The surface that the binder covers on L-rhamnose mutarotase from Zhihengliuella is a helical stretch and the loop that follows it. It is rich in acidic side chains, with small alanine patches and exposed backbone groups between them. The binder is a helical miniprotein of 79 residues, so any higher residue number belongs to the target. All structures and outcomes described here are computed predictions, and none has been measured in the laboratory.

Target sequence: MDATSGTIAGLVELGPEVTTTRACFLLHIRPERLAEYVEVHQRVWPRMLDALRRHGWRNYTLFLREDDGLVVGYFEADDVAAAQAAMDADPVNAEWQAEMAQFFVEDSVQEALLPYFRLPE

Starting binder sequence: GIREFIRELERAMESASPEMQGILREIIIVLEKADKDKDKRKGILSYIKTKKLRARAAGLDSEEIRRLLDRIIEELRNQ

The two are predicted to dock like this:
Amino acid sequence: MDATSGTIAGLVELGPEVTTTRACFLLHIRPERLAEYVEVHQRVWPRMLDALRRHGWRNYTLFLREDDGLVVGYFEADDVAAAQAAMDADPVNAEWQAEMAQFFVEDSVQEALLPYFRLPE
Amino acid sequence: GIREFIRELERAMESASPEMQGILREIIIVLEKADKDKDKRKGILSYIKTKKLRARAAGLDSEEIRRLLDRIIEELRNQ
Repeated sequence: MDATSGTIAGLVELGPEVTTTRACFLLHIRPERLAEYVEVHQRVWPRMLDALRRHGWRNYTLFLREDDGLVVGYFEADDVAAAQAAMDADPVNAEWQAEMAQFFVEDSVQEALLPYFRLPE
Repeated sequence: GIREFIRELERAMESASPEMQGILREIIIVLEKADKDKDKRKGILSYIKTKKLRARAAGLDSEEIRRLLDRIIEELRNQ
């Protein structure tokens, strides 16, 4: 028996029909700017909303932990990697992200989370 | 400086795949805005690091691009 059978990722039995169609990620927002960050998301540019829809993002929801500025993002798509790549290449996203950059904790990164369970249908 | 990095990114785009060109263009836009507005410079480090990680995970970068992004990240970290 090799030692790789002990990795957490190696324990996950979900198939690609689950793992490629939903994404969950963490963002780290500066706590002193968190209220501003929430407020701007009540007025996301229509053309940014249109870009998200155009690139197939569905059920995109941001969740907040107020005391330290942790934000959890979740969305679904036919292929979440392709949907993210399409947004990464869209100029409207660059404009939006340039406006949002002031809110991020310096030297942090967006962290992808591993799906490990889905309630069977 | 930031303008010199922008010129280097523009040159890297000439040999990059269409997908990587899009990512590099987004980074250029963000750097241009940060060059014009010093209050925005503090927040772009996280953005650029995230783009570097995603490009690597998608197999889109090259050694040249990775080294350039590392230099940009280091410069922004030291400002």

At the start, binder helix 2 lies against the target between D88 and A98, helix 3 spans both the helical stretch and the loop out to Q110, and helix 4 reaches D107. Each round mutates the baseline, meaning the best design so far, and is judged against it.

Round 1 combines E26->N, S46->N and Y47->F, for a large predicted gain. On helix 2, E26 holds a negative charge close to target D88. The neutral N26 removes that likely repulsion and hydrogen bonds to the backbone of D88 and D90. On helix 3, N46 keeps the serine's hydrogen bonds to target S108 and adds packing against S108 and V109, while F47 touches A94 as well as Q97. The unchanged K51 also acquires a hydrogen bond to target N93. The credit cannot be divided among the three mutations, and all enter the baseline.

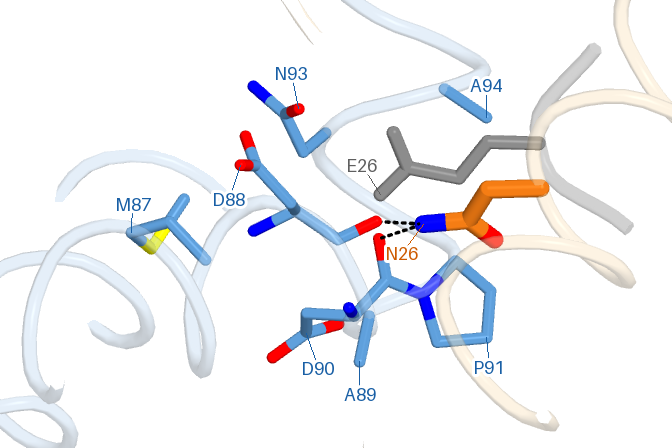
E26->N beside target D88, A89, D90 and A94, with the old side chain gray, the new one orange and target residues blue. Dashes in these pictures mark polar contacts in a single prediction; some don't hold up in repeat predictions, and the text doesn't count them.

In round 2, K42->N, L45->I and R54->M, all on helix 3, bring a large predicted loss. N42 still touches target E106 but cannot form the lysine's salt bridge, and I45 loses steady contact with D107. M54 only grazes Q84 and D88, whereas arginine pairs with D88 and hydrogen bonds to Q110. Removing two positive charges from an acidic interface is a plausible cause, and the baseline stands.

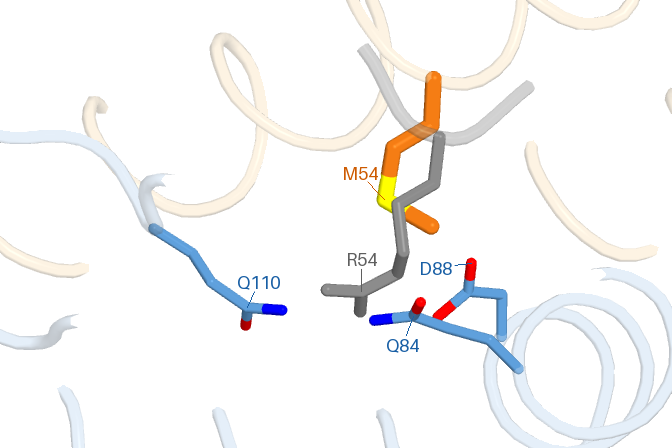
R54->M with target Q84, D88 and Q110.

Round 3 pairs G22->F on helix 2 with K51->Y on helix 3, and the predicted loss is large. F22 rests on target A89, which glycine hardly reaches. Y51 trades the salt bridge to D88 and the hydrogen bond to N93 for a bond to the D88 backbone. Two aromatic rings may be too bulky for this corner, although the contacts do not establish that. Neither is kept.

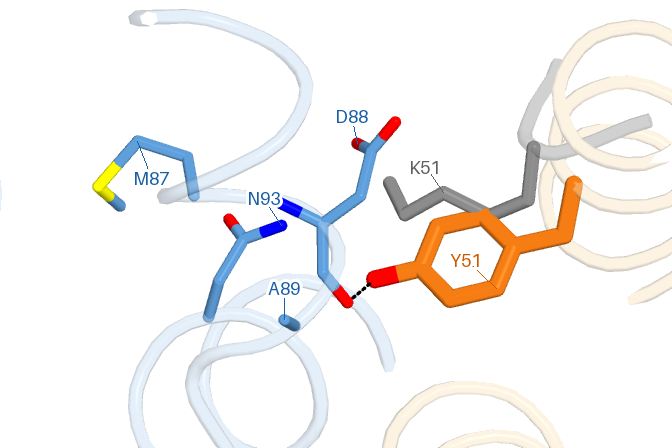
K51->Y near target M87, D88, A89 and N93.

I29->M, L45->P and N46->F make up round 4, which also gives a large predicted loss. On helix 2, M29 shifts from target P91 toward E95 while staying on A94. F46 packs widely, even reaching the target's L27, but gives up the hydrogen bonds to S108. P45 loses contact with D107 and, lacking a backbone NH, may distort helix 3. The extra packing apparently cannot cover these costs, and the set is dropped.

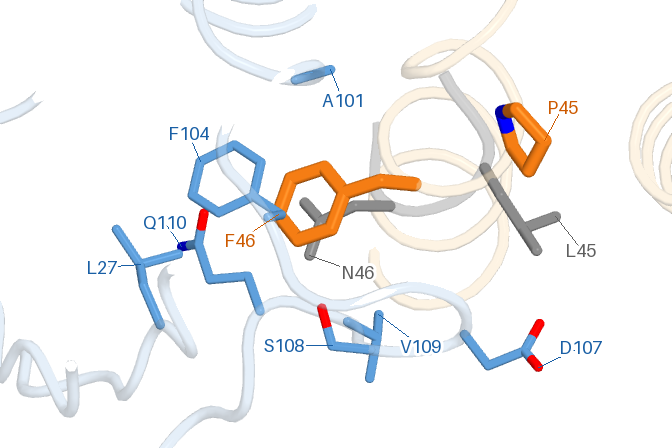
N46->F and L45->P with target L27, F104 and D107 through Q110.

Round 5 introduces G22->M, N46->D and R54->N. The result is a large predicted loss, and the baseline stays. The binder can no longer be placed reliably, so its new contacts are unknown. On chemical grounds, D46 would bring negative charge to an acidic loop, and N54 could not keep the salt bridge to target D88.

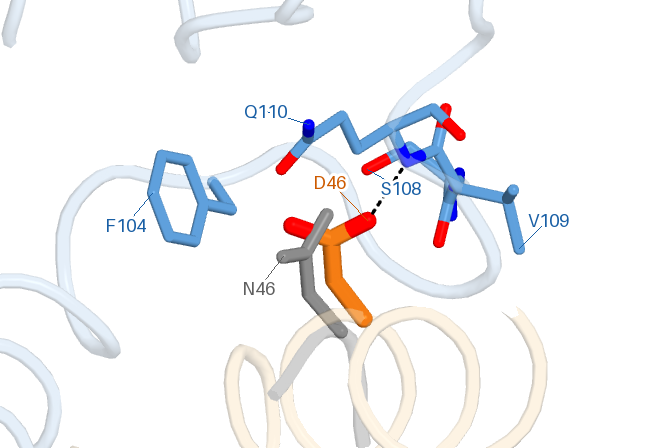
N46->D with target F104, S108, V109 and Q110.

Round 6 makes the single mutation R54->K, at a large predicted loss. Arginine lies against target Q84 and links D88 to Q110, whereas the lysine variant has no dependable binding geometry. Positive charge alone is therefore not enough here. The longer reach and multiple hydrogen bond donors of arginine probably let it engage the target's helix and loop at once, and R54 stays.

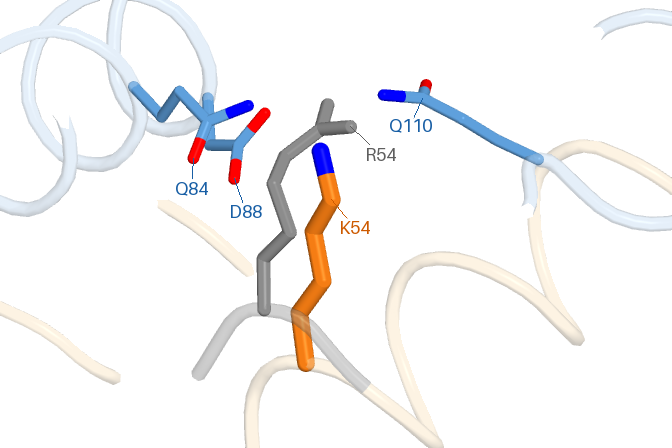
R54->K with target Q84, D88 and Q110.

With T50->I on helix 3, round 7 yields a predicted loss. Threonine packs against target Q110 and hydrogen bonds to its backbone. Isoleucine has no hydroxyl and makes only glancing contact, so it seems to surrender a polar bond without earning any packing in return. It is not adopted.

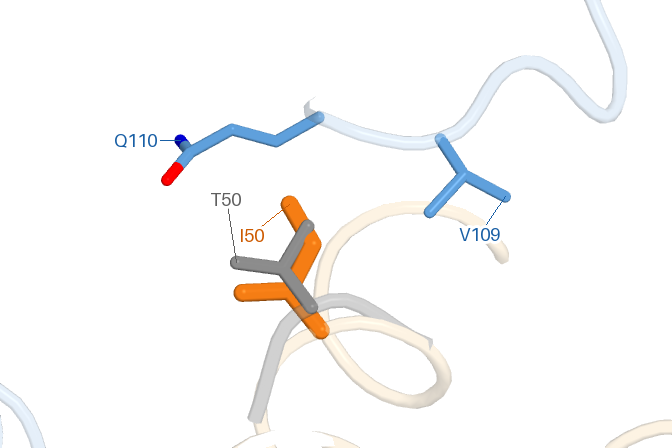
T50->I beside target V109 and Q110.

Round 8 tries E19->D, L45->K and L53->P, and a large predicted loss follows. In the baseline, E19 on helix 2 and L53 on helix 3 merely brush target A89 and V109, respectively, while L45 rests on D107. The variant's placement is too uncertain for contacts to explain the result. A proline within helix 3, right beside R54, is a reasonable suspect, and all three mutations are discarded.

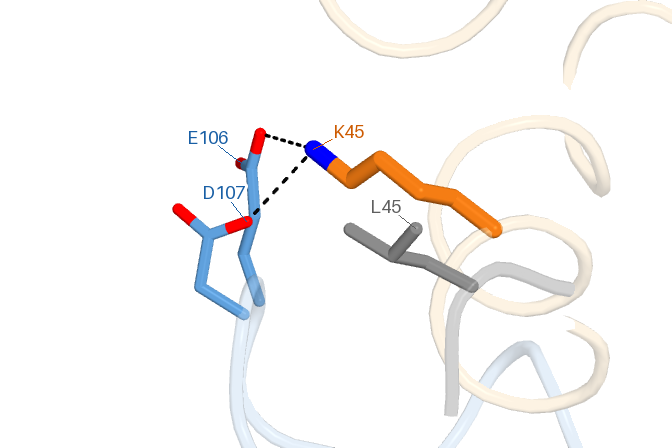
L45->K with target E106 and D107.

In round 9, the combination of K42->T, K49->R and L53->M produces a predicted loss. R49 reproduces the lysine's contacts with target D107 and V109, and M53 sits more fully on V109. However, T42 forfeits the salt bridge to E106, while binder N46 slips off V109 and K51 loses its bond to N93. The missing charge pair may matter, as in round 2, but neither round isolates it. The baseline is unchanged.

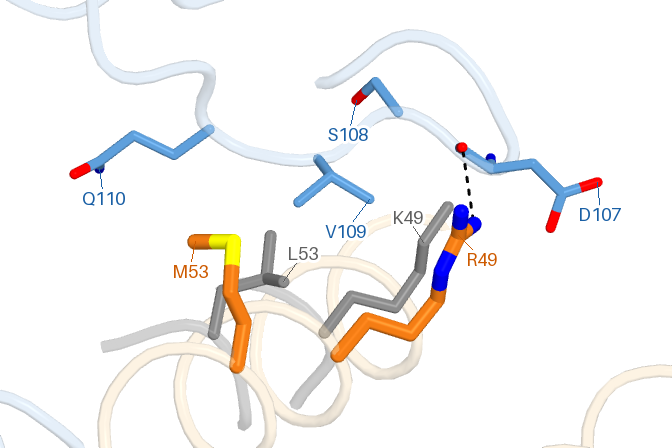
K49->R and L53->M along target D107, S108, V109 and Q110.

Round 10 joins I29->K to R77->Q and registers a predicted loss. I29 covers a small nonpolar patch formed by target P91 and A94, which lysine scarcely touches. On helix 4, Q77 gives up the salt bridge to D107, and binder K49 loses its own bridge to that aspartate. Either the uncovered patch or the unpaired charge could be responsible, and both mutations are left behind.

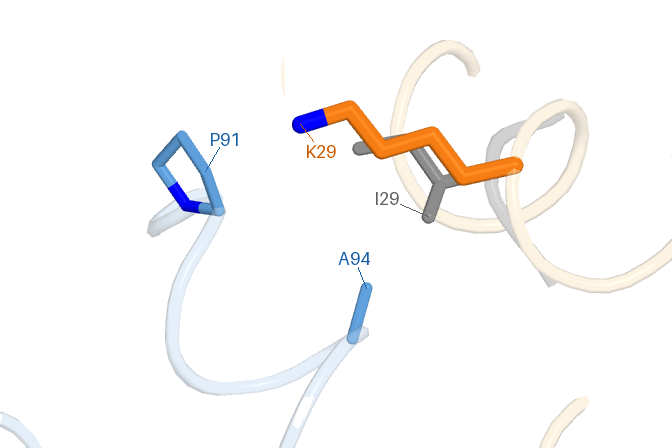
I29->K beside target P91 and A94.

Round 11 tests K51->L alone, and the outcome is a predicted gain. Leucine still lies against target D88, although the salt bridge and the hydrogen bond to N93 are gone. Contacts along the loop also rearrange. Binder N46 gains hydrogen bonds to the backbone of V105 and D107 while losing its packing on F104 and V109, L53 settles onto V109, and K49 releases the D107 backbone. Burying a lysine carries a desolvation cost, so leucine may suit this site better or allow helix 3 to seat more favorably. L51 joins the baseline.

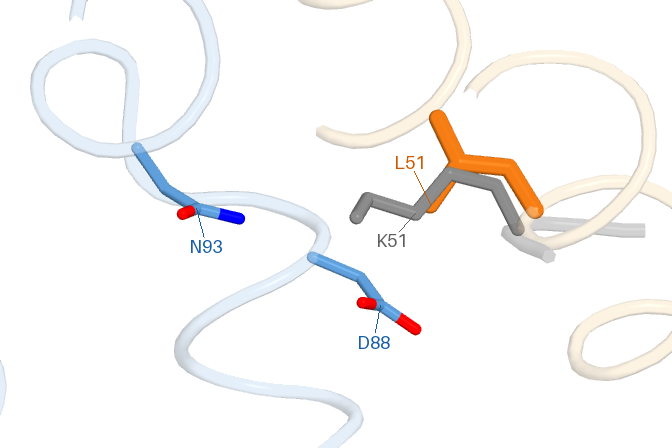
K51->L with target D88 and N93.

K40->R, in round 12, leaves the prediction essentially unchanged. Either side chain on helix 3 forms a salt bridge with target E99 and touches A101. Added packing on E99 and a bridge from binder K42 to E106 bring no clear benefit. Unlike position 54, this site appears to accept either positive residue, and the baseline keeps lysine.

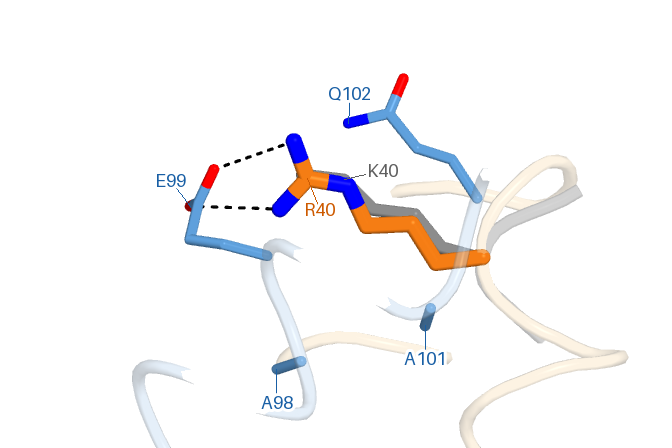
K40->R among target A98, E99, A101 and Q102.

Round 13 couples N26->H with K49->S and incurs a large predicted loss. No trustworthy arrangement of the complex emerges, so only the old contacts offer clues. Histidine may be unable to match the asparagine's hydrogen bonds to the backbone of target D88 and D90, and serine cannot replace the lysine's salt bridge to D107. Neither mutation is carried forward.

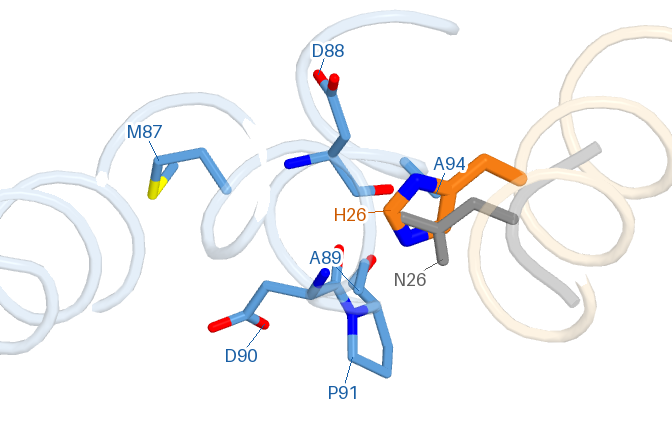
N26->H with target D88, A89, D90 and A94.

In round 14, T50->L and L53->E together give a predicted gain. L50 loses the hydrogen bond to the backbone of target Q110 but packs against both V109 and Q110, while E53 largely withdraws from V109. Binder K42 pairs with E106 and N46 regains V109, although N46 sheds hydrogen bonds to D107 and the S108 side chain, and F47 leaves A94. The contrast with round 7 suggests that leucine, branching farther from the backbone, reaches a surface that isoleucine misses. A contribution from E53 cannot be excluded, and both enter the baseline.

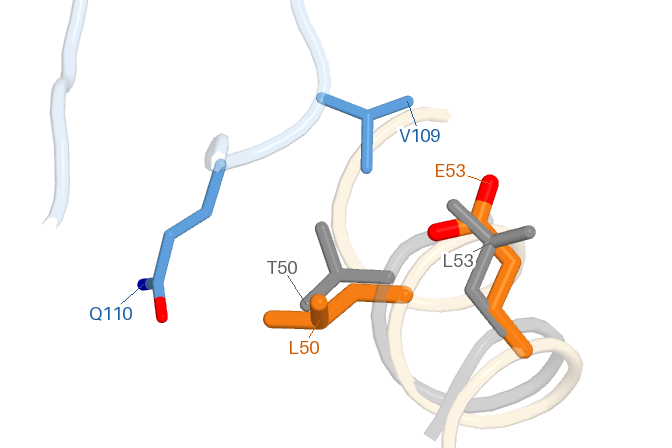
T50->L and L53->E beside target V109 and Q110.

Round 15 applies N26->A and K40->L, resulting in a predicted loss. Alanine has no amide to bond with the backbone of target D88 and D90, and leucine abandons the salt bridge to E99 and only skims A98. Binder I23 and I44 also lose their packing on D88 and A98, respectively. N46 recovers its bonds to D107 and S108, apparently too little to compensate, so the baseline holds.

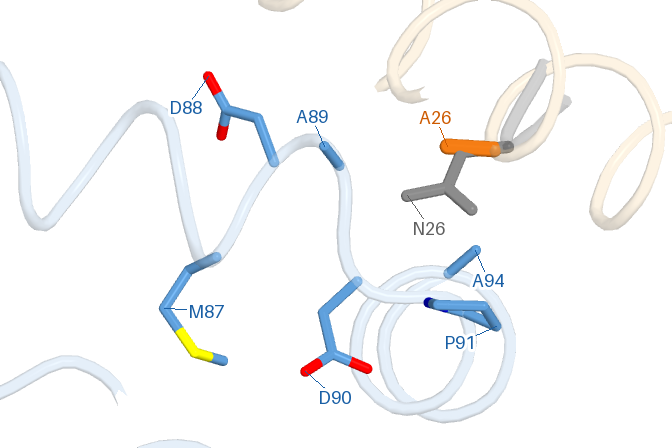
N26->A with target D88, A89, D90 and A94.

Round 16 makes Q79->N, with no appreciable predicted change. Neither amide makes lasting contact with the target from the binder's C-terminal loop, which fits the neutral result. Q79 remains.

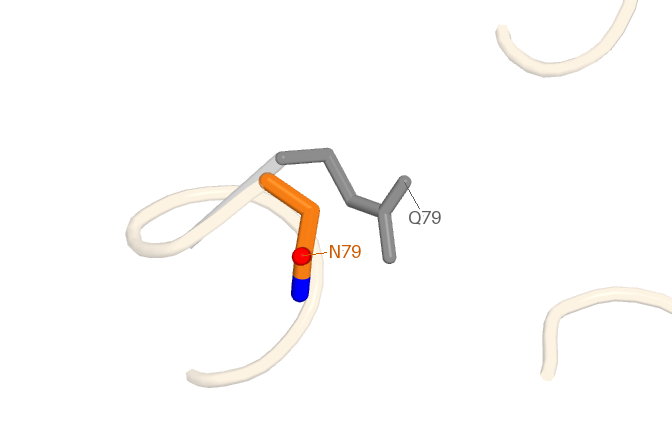
Q79->N, with no target residue close enough to be drawn.

The best design overall is the baseline set in round 14, which carries E26->N, S46->N, Y47->F, T50->L, K51->L and L53->E. It represents a large predicted gain over the start, and its interface is modelled with confidence.

Final binder sequence: GIREFIRELERAMESASPEMQGILRNIIIVLEKADKDKDKRKGILNFIKLLKERARAAGLDSEEIRRLLDRIIEELRNQ

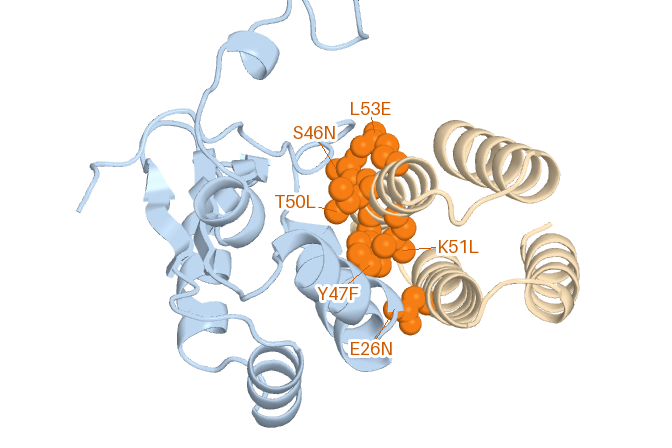
The whole final complex, with the target pale blue, the binder pale orange and side chains that differ from the start as orange spheres.

Against this target, the predictions favor neutral amides where the binder meets exposed backbone: N26 at target D88 and D90, and N46 at V105 and S108. They favor positive side chains opposite the acidic ones, with K40 facing E99, K42 facing E106 and K49 facing D107. The clearest single requirement is arginine at position 54, which links D88 and Q110 and which lysine cannot replace. Between these polar anchors, the preferred design uses nonpolar packing, with I29 on P91 and A94, F47 on Q97, L50 on V109 and Q110, and L51 on D88, where leucine outperforms a salt-bridging lysine.

The predictions argue against isoleucine at position 50. Less directly, since these mutations come in groups, they also disfavor acidic or bulky ring side chains at 26 and 46, proline within helix 3, and removal of the positive charges that face target E99, E106 and D107.